Designing a nanobody against a bacterial anti-sigma factor antagonist

The target was a bacterial anti-sigma factor antagonist, or possibly one domain of it. The site was a largely helical patch, with exposed hydrophobic side chains bordered by serines and short loops.

Target sequence: MEIASEKEKDWVVVSVTGRIDAVTAPEFEKALAEQVARGEKNFLLNFIGLDYISSAGLRSILATAQKLKPGGGKMIFSGLRGTVRDIFQISGFATMFKIFDTREDALK

Starting nanobody: QVQLQESGGGLVQAGGSLRLSCAASGNTDSILEMGWYRQAPGKEREFVAAILLFDITRYADSVKGRFTISRDNAKNTVYLQMNSLKPEDTAVYYCASNNGKYWGQGTQVTVSS

Here is the predicted structure of the unmutated complex.
Amino acid sequence: MEIASEKEKDWVVVSVTGRIDAVTAPEFEKALAEQVARGEKNFLLNFIGLDYISSAGLRSILATAQKLKPGGGKMIFSGLRGTVRDIFQISGFATMFKIFDTREDALK
Amino acid sequence: QVQLQESGGGLVQAGGSLRLSCAASGNTDSILEMGWYRQAPGKEREFVAAILLFDITRYADSVKGRFTISRDNAKNTVYLQMNSLKPEDTAVYYCASNNGKYWGQGTQVTVSS
Repeated sequence: MEIASEKEKDWVVVSVTGRIDAVTAPEFEKALAEQVARGEKNFLLNFIGLDYISSAGLRSILATAQKLKPGGGKMIFSGLRGTVRDIFQISGFATMFKIFDTREDALK
Repeated sequence: QVQLQESGGGLVQAGGSLRLSCAASGNTDSILEMGWYRQAPGKEREFVAAILLFDITRYADSVKGRFTISRDNAKNTVYLQMNSLKPEDTAVYYCASNNGKYWGQGTQVTVSS
């Protein structure tokens, strides 16, 4: 699993490549928590390179989104494809978060 | 691979209550949704209730207001509380996960008039 973070406008864009599963979810959650601790409020999770996400990975997303809520922070997604798109549908995440086809559409 | 084990079925009088349990084991990190289906003799298996990862619940119209689905995440266990039971609720109840990717063996519920 590779994680890259960059700032674009008022958004931190977190790009993840590979898999978020029970083994890698702690590293993923820690990376998000570090951005929250730096004062970032608006997160775009760019999942174009993500092949799989487990229930542990989805719980890490929710935990981070809940930390952002008191400060009016936002979490949105781009690039959900294949299995990851299906996981968001089956889990109910697709009804909870704004999801965009591309990073560009998300940041308009 | 996920294994699902139902328990709590039995015989109950109309108007009574039962609580079904479904314990999940194996690769439980892959579970995104758990639910219940039922099959009466000579009928097709039908959806009853489901609970999604964040406690989003869904119910068949025939059980709304009478059945409640819930989850204990620490135990990887889902419960179906069945109240105001009717003879029409008589069926084998199956636990399922991820929209029917994995199935339990079923537990018989019989509601006598």

Nothing here was made or assayed, so every structure and binding effect is a computed prediction. Numbering runs sequentially along each chain, without an antibody numbering scheme. All mutations were in the nanobody, and each step was built on and compared with the running best, initially the starting design.

1. T28P/L32E/I56M changed CDR1 and CDR2 together. T28 had grazed target S55, L32 had rested against target I87, I90 and S91, and I56 had no consistent contact. The variant was predicted to bind far more weakly, and no reliable complex emerged. Placing a carboxylate against two isoleucines was a plausible cause, although the proline could also have distorted CDR1.

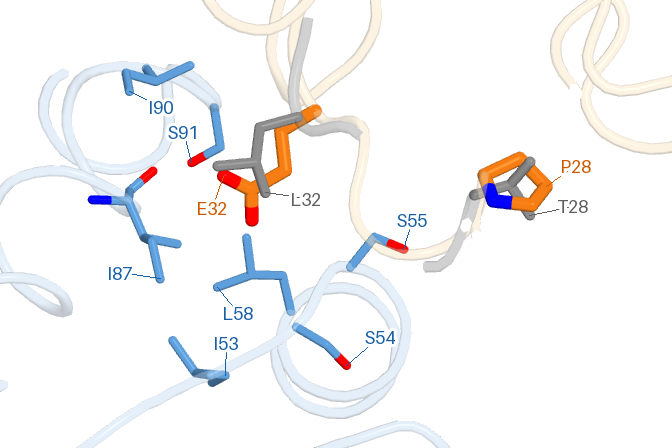
L32E and T28P overlaid on the earlier pose near target S55, I87 and I90, with old side chains gray, new ones orange and target residues blue. Throughout, dashed lines are the polar contacts of just the one model drawn; some don't hold up in repeat predictions, and the text doesn't count them.

2. L52S/L53F replaced neighbouring CDR2 leucines. Both had touched target S91, and L53 also met target S55 and L58. The result was a large predicted loss, with no dependable binding pose. Serine may have given up useful surface, or phenylalanine may have crowded the helix, but the pairing left this unresolved.

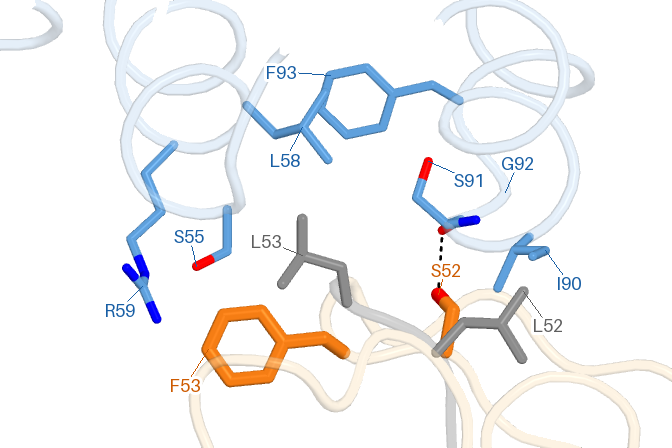
L53F and L52S beside target S55, L58, R59 and S91.

3. L32I/L52N/I56M altered the leucine lying on target I87, I90 and S91, the leucine touching target S91, and the unengaged I56. This design was predicted to bind much more tightly and became the running best. I32 kept the old contacts and added target S55 and L58. N52 still touched target S91, but its amide also hydrogen bonded to the backbone of target I90 and S91. M56 reached target G92, and the unchanged L53 picked up target R59. Fuller packing and new backbone bonds both looked helpful, though this step alone could not divide the credit.

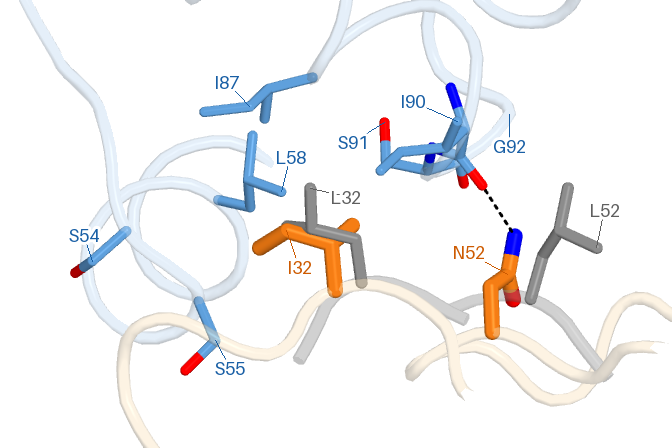
L32I and L52N among target S55, L58, I87, I90 and S91.

4. L53H put an imidazole in place of the leucine that lay against target S55, R59 and S91. It was predicted to diminish binding sharply, and the nanobody could no longer be placed with confidence. A flat, polar ring probably fitted poorly where an aliphatic side chain had nestled along the helix.

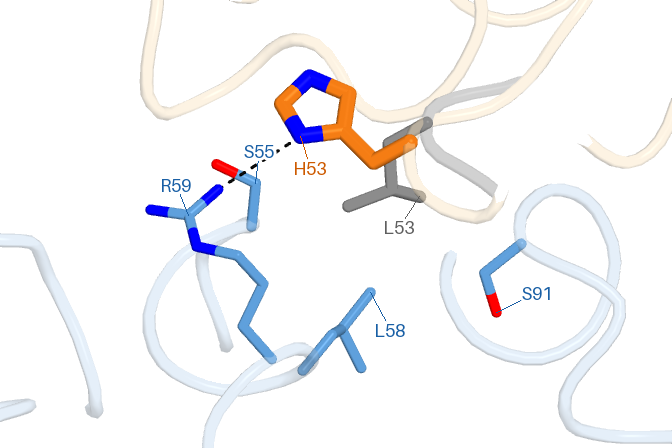
L53H next to target S55, L58, R59 and S91.

5. I32D/N98Y paired a CDR1 change with one in CDR3. I32 had contacted target S55, L58, I87, I90 and S91, while N98 leaned on target I90. Predicted binding became far weaker, without a credible complex. As in step 1, an acid faced a hydrophobic patch, where shedding its water would be costly, but the bulky tyrosine could have contributed.

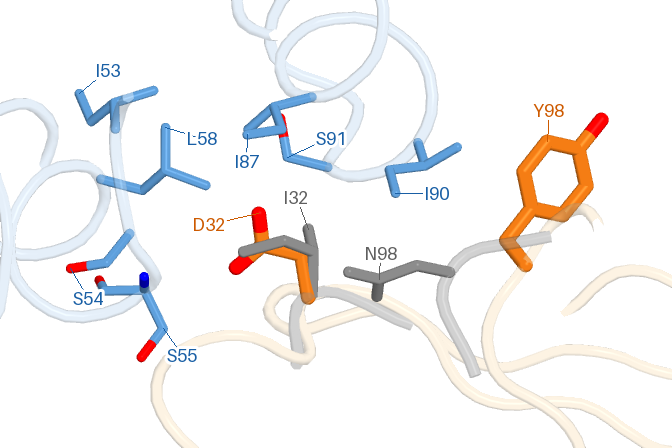
I32D and N98Y overlaid on the earlier pose near target L58, I87 and I90.

6. I32P changed only the isoleucine wedged among target S55, L58, I87, I90 and S91. A large predicted loss followed, and the pose became uncertain. Proline is also nonpolar, but it reaches less far and restricts the backbone, so it likely could not fill the same space.

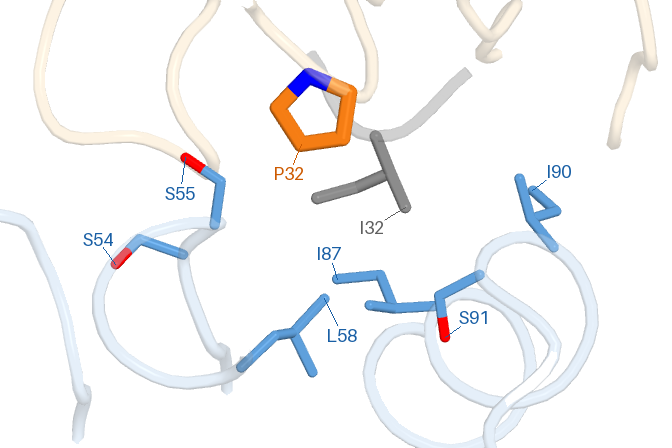
I32P facing target S55, L58, I87, I90 and S91.

7. D29G/F54W touched both ends of the interface. D29 had hydrogen bonded to target S54 and S55 and to the backbone of target A22 and A56. F54 had rested on target L58, L62, S91 and F93. The pair was predicted to bind far more weakly and gave no trustworthy pose. Glycine necessarily removed every side-chain bond at 29, which may have been enough regardless of whether tryptophan fitted.

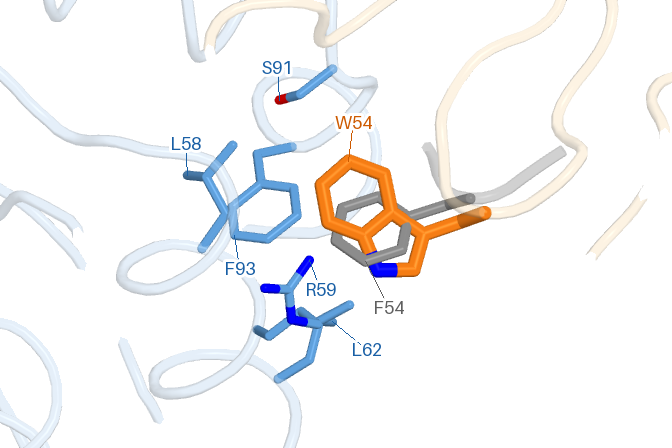
F54W near target L58, R59, L62 and F93.

8. D29F/I32G replaced the aspartate bonded around target S54 and S55 and the isoleucine spanning target L58, I87 and I90. Binding fell steeply in the prediction, with no convincing complex. Phenylalanine could not reproduce the carboxylate's bonds and glycine offered no side chain for packing, so either could have been responsible.

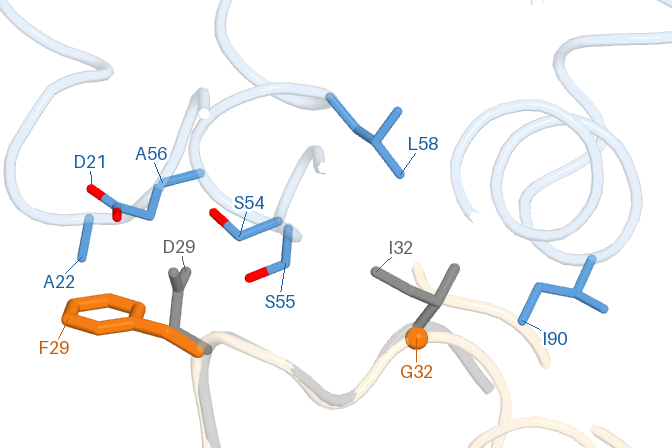
D29F and I32G overlaid on the earlier pose near target A22, S54, S55 and L58.

9. T28I exchanged a hydroxyl-bearing side chain for a nonpolar one at a position that only brushed target S55. The mutation was predicted to boost binding and was carried into the running best. I28 made the same glancing contact, so the interface did not explain the gain.

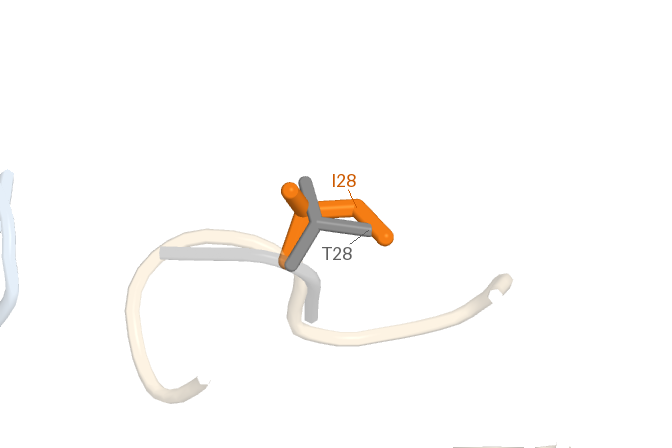
Close-up of T28I, with no target residue near enough to be drawn.

10. D29T changed only the aspartate that bonded to target S54, S55 and the backbone of target A22 and A56. The variant was predicted to bind much more weakly and had no reliable pose. A polar side chain was evidently not enough. Aspartate's two charged oxygens can accept several hydrogen bonds from serines and backbone amides at the start of a helix, which one hydroxyl probably could not match.

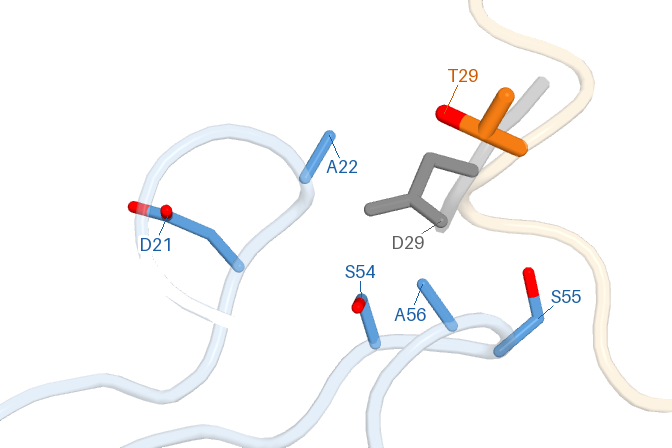
D29T beside target A22, S54, S55 and A56.

11. I32L restored the original leucine at the position touching target S55, L58, I87, I90 and S91. This brought a large predicted loss. L32 retained target I87, I90 and S91 but let go of target S55 and L58. N52 lost its backbone bond to target I90 and its packing on target S91, and E33 also left target I90. New contacts from D29 to target S54 and from F54 to target G92 and M96 did not compensate. Isoleucine branches closer to the backbone than leucine, and that shape apparently both filled the site and seated its neighbours. This isolated I32 as important, at least alongside N52.

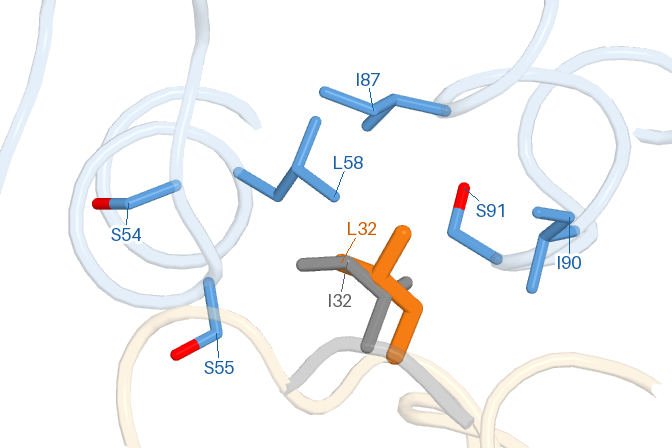
I32L among target S55, L58, I87, I90 and S91.

12. M56L swapped the methionine lying on target G92 and M96 for a shorter, branched side chain. Predicted binding was essentially unchanged, and M56 stayed. L56 only skimmed target S91, G92 and M96, suggesting that close packing at this edge contributed little.

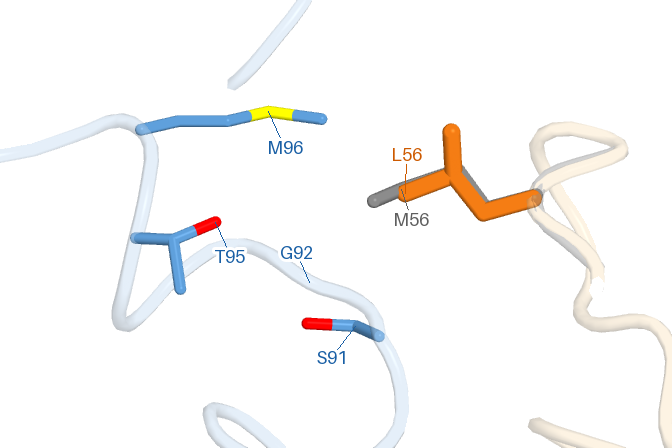
M56L near target S91, G92, T95 and M96.

13. I32N/N52D/L53I changed three central residues. I32 had covered the patch around target I87, N52 had bonded to the backbone of target I90 and S91, and L53 had met target S55, L58, R59 and S91. The combination was predicted to diminish binding severely, leaving no well-defined complex. Asparagine made position 32 polar, and aspartate at 52 lacked the amide that can donate bonds to backbone carbonyls. Both were plausible causes.

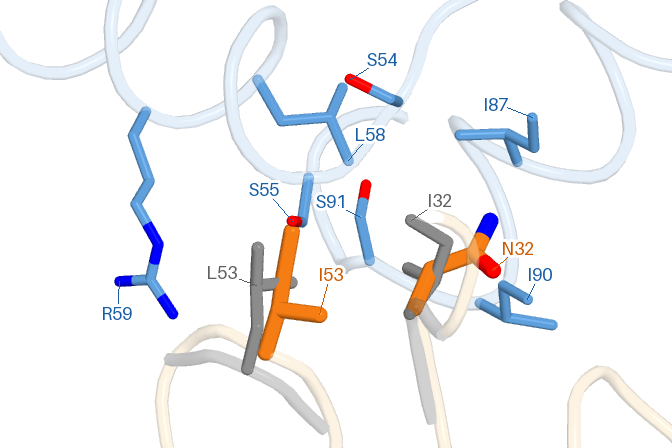
I32N and L53I overlaid on the earlier pose near target S55, L58, R59 and I87.

14. L53I/F54A altered the leucine on target S55, L58, R59 and S91 and the phenylalanine on target L58, R59, L62 and F93. The design was predicted to bind more weakly, though less drastically than in the previous step. I53 kept only target L58 and R59, while A54 made faint contact with target L62, S91 and M96. N52 lost its bond to target I90, and N98 lost contact with that residue. Removing the ring probably left hydrophobic surface uncovered, although the two mutations were not separated.

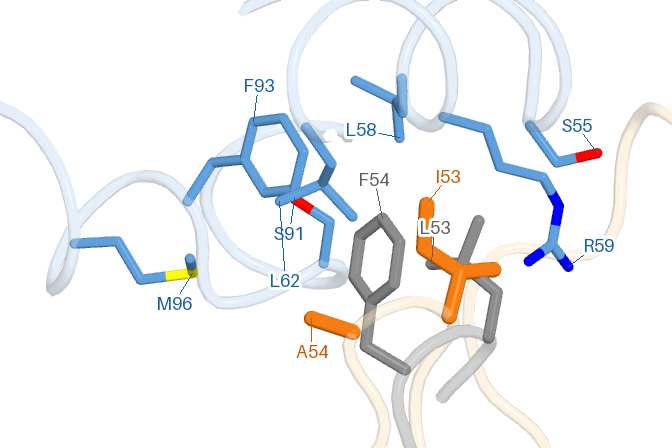
L53I and F54A beside target L58, R59, L62 and F93.

15. F54D introduced a charge in place of the ring resting on target L58, R59, L62 and F93. The predicted loss was large, and no dependable pose remained. Despite the nearby target R59, this patch was mostly hydrophobic, and any attraction to the arginine probably could not pay for the lost packing and a buried carboxylate.

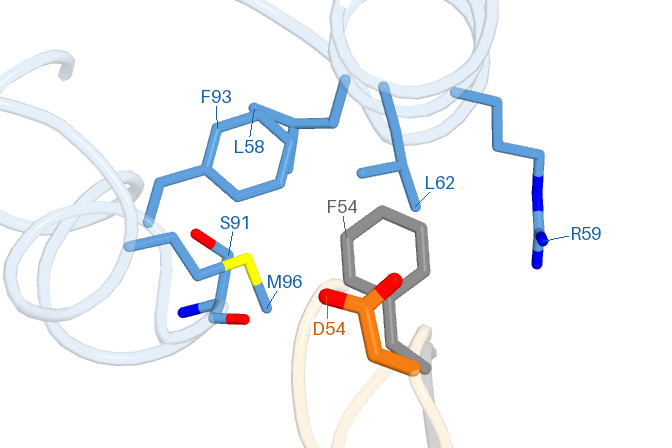
F54D overlaid on the earlier pose near target L58, R59, L62 and F93.

16. I31L/N52T/L53S changed a residue grazing target S55, the asparagine bonded to target I90 and S91, and the leucine along target S55, L58, R59 and S91. Much weaker binding was predicted, with no confident placement. Threonine may have been too short for the backbone bonds and serine too small to pack, while the effect of I31L remained unknown.

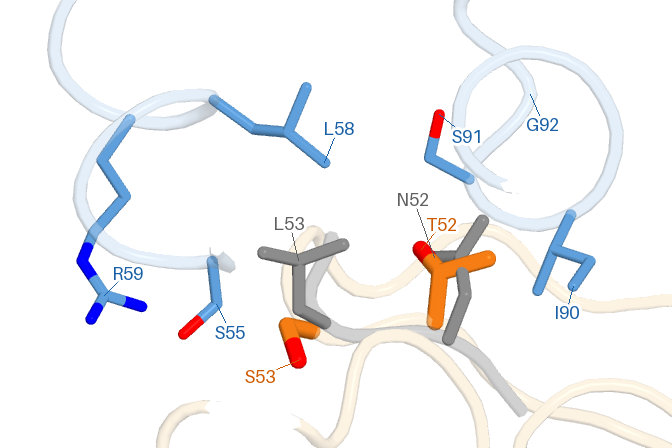
N52T and L53S beside target L58, R59, I90 and S91.

17. D29S/S30N/F54L replaced the aspartate bonded around target S54 and S55, a serine lightly touching target Y52, and the ring on target L58, R59, L62 and F93. This variant was predicted to bind far more weakly and lacked a credible pose. Given step 10, exchanging the carboxylate for a hydroxyl was the leading suspect, so little could be concluded about the other two mutations.

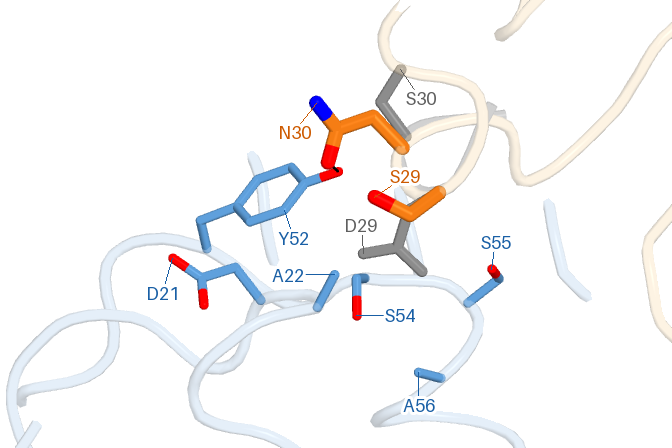
D29S and S30N near target A22, Y52, S54 and S55.

18. E33D/L53I/M56Q changed the glutamate on target I90, the leucine on target S55, L58, R59 and S91, and the methionine on target G92 and M96. Predicted binding stayed about level, and none of the three was retained. D33 still touched target I90, and I53 held target S55, L58 and R59. Q56 only grazed target S91, G92 and M96. F54 gained target S91, while N98 lost target I90. Isoleucine thus seemed acceptable at 53, pointing to the accompanying mutations as the likelier trouble in steps 13 and 14.

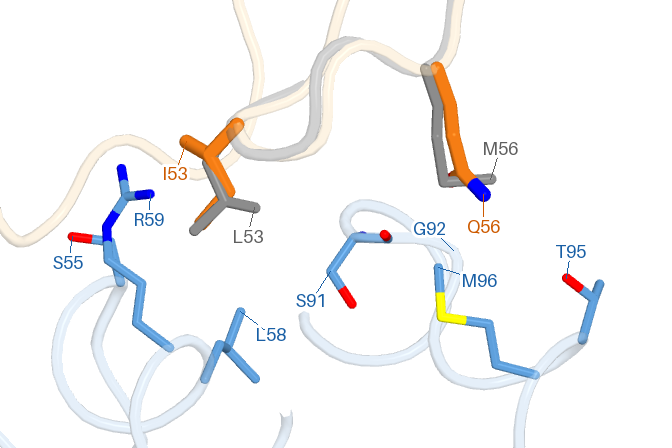
L53I and M56Q near target L58, R59, G92 and M96.

19. S30D/N99R modified two rim residues, which had made only slight contact with target Y52 and I90, respectively. The pair gave a predicted gain and became the running best. D30 accepted a hydrogen bond from target Y52, and R99 settled against target I90 as N98 lost that contact. A carboxylate suits a tyrosine hydroxyl, and arginine's long aliphatic stem can cover an isoleucine, so either or both may have helped.

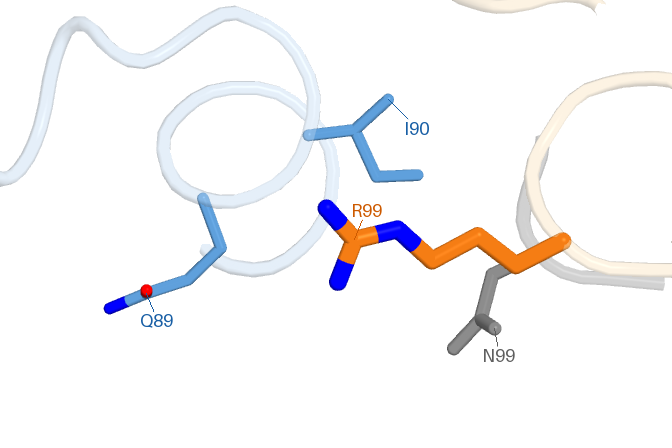
N99R beside target Q89 and I90.

The overall best design carried T28I/S30D/L32I/L52N/I56M/N99R. It was predicted to bind much more tightly than the starting nanobody, with a confidently modelled interface.

Final nanobody: QVQLQESGGGLVQAGGSLRLSCAASGNIDDIIEMGWYRQAPGKEREFVAAINLFDMTRYADSVKGRFTISRDNAKNTVYLQMNSLKPEDTAVYYCASNRGKYWGQGTQVTVSS

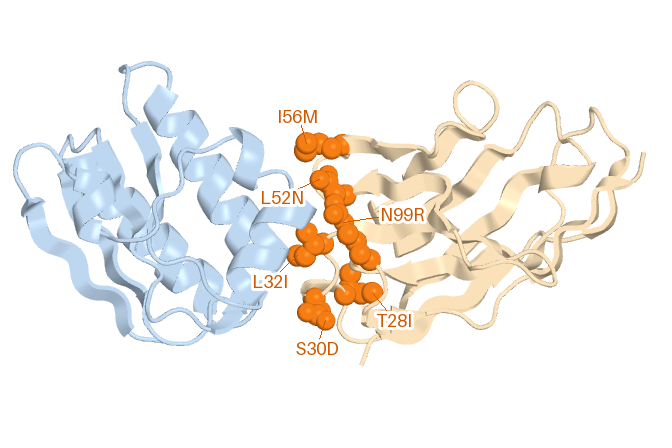
The final complex, with the target pale blue, the nanobody pale orange and side chains that differ from the start as orange spheres.

The predictions favored a hydrophobic centre held between two polar anchors. In the centre, they preferred isoleucine at nanobody position 32 against target L58, I87 and I90, leucine or possibly isoleucine at 53, and phenylalanine at 54 over target L58, L62 and F93. One anchor was D29, bonding to target S54, S55 and the nearby backbone. The other was N52, bonding to the backbone of target I90 and S91, although it was never changed alone.

At the rim, the predictions favored I28 for no evident reason, and D30 together with R99 to engage target Y52 and I90. Positions 33 and 56 looked more forgiving. The predictions argued against replacing D29, putting polar or charged side chains at 32, 53 or 54, or assuming that leucine could stand in for isoleucine at 32.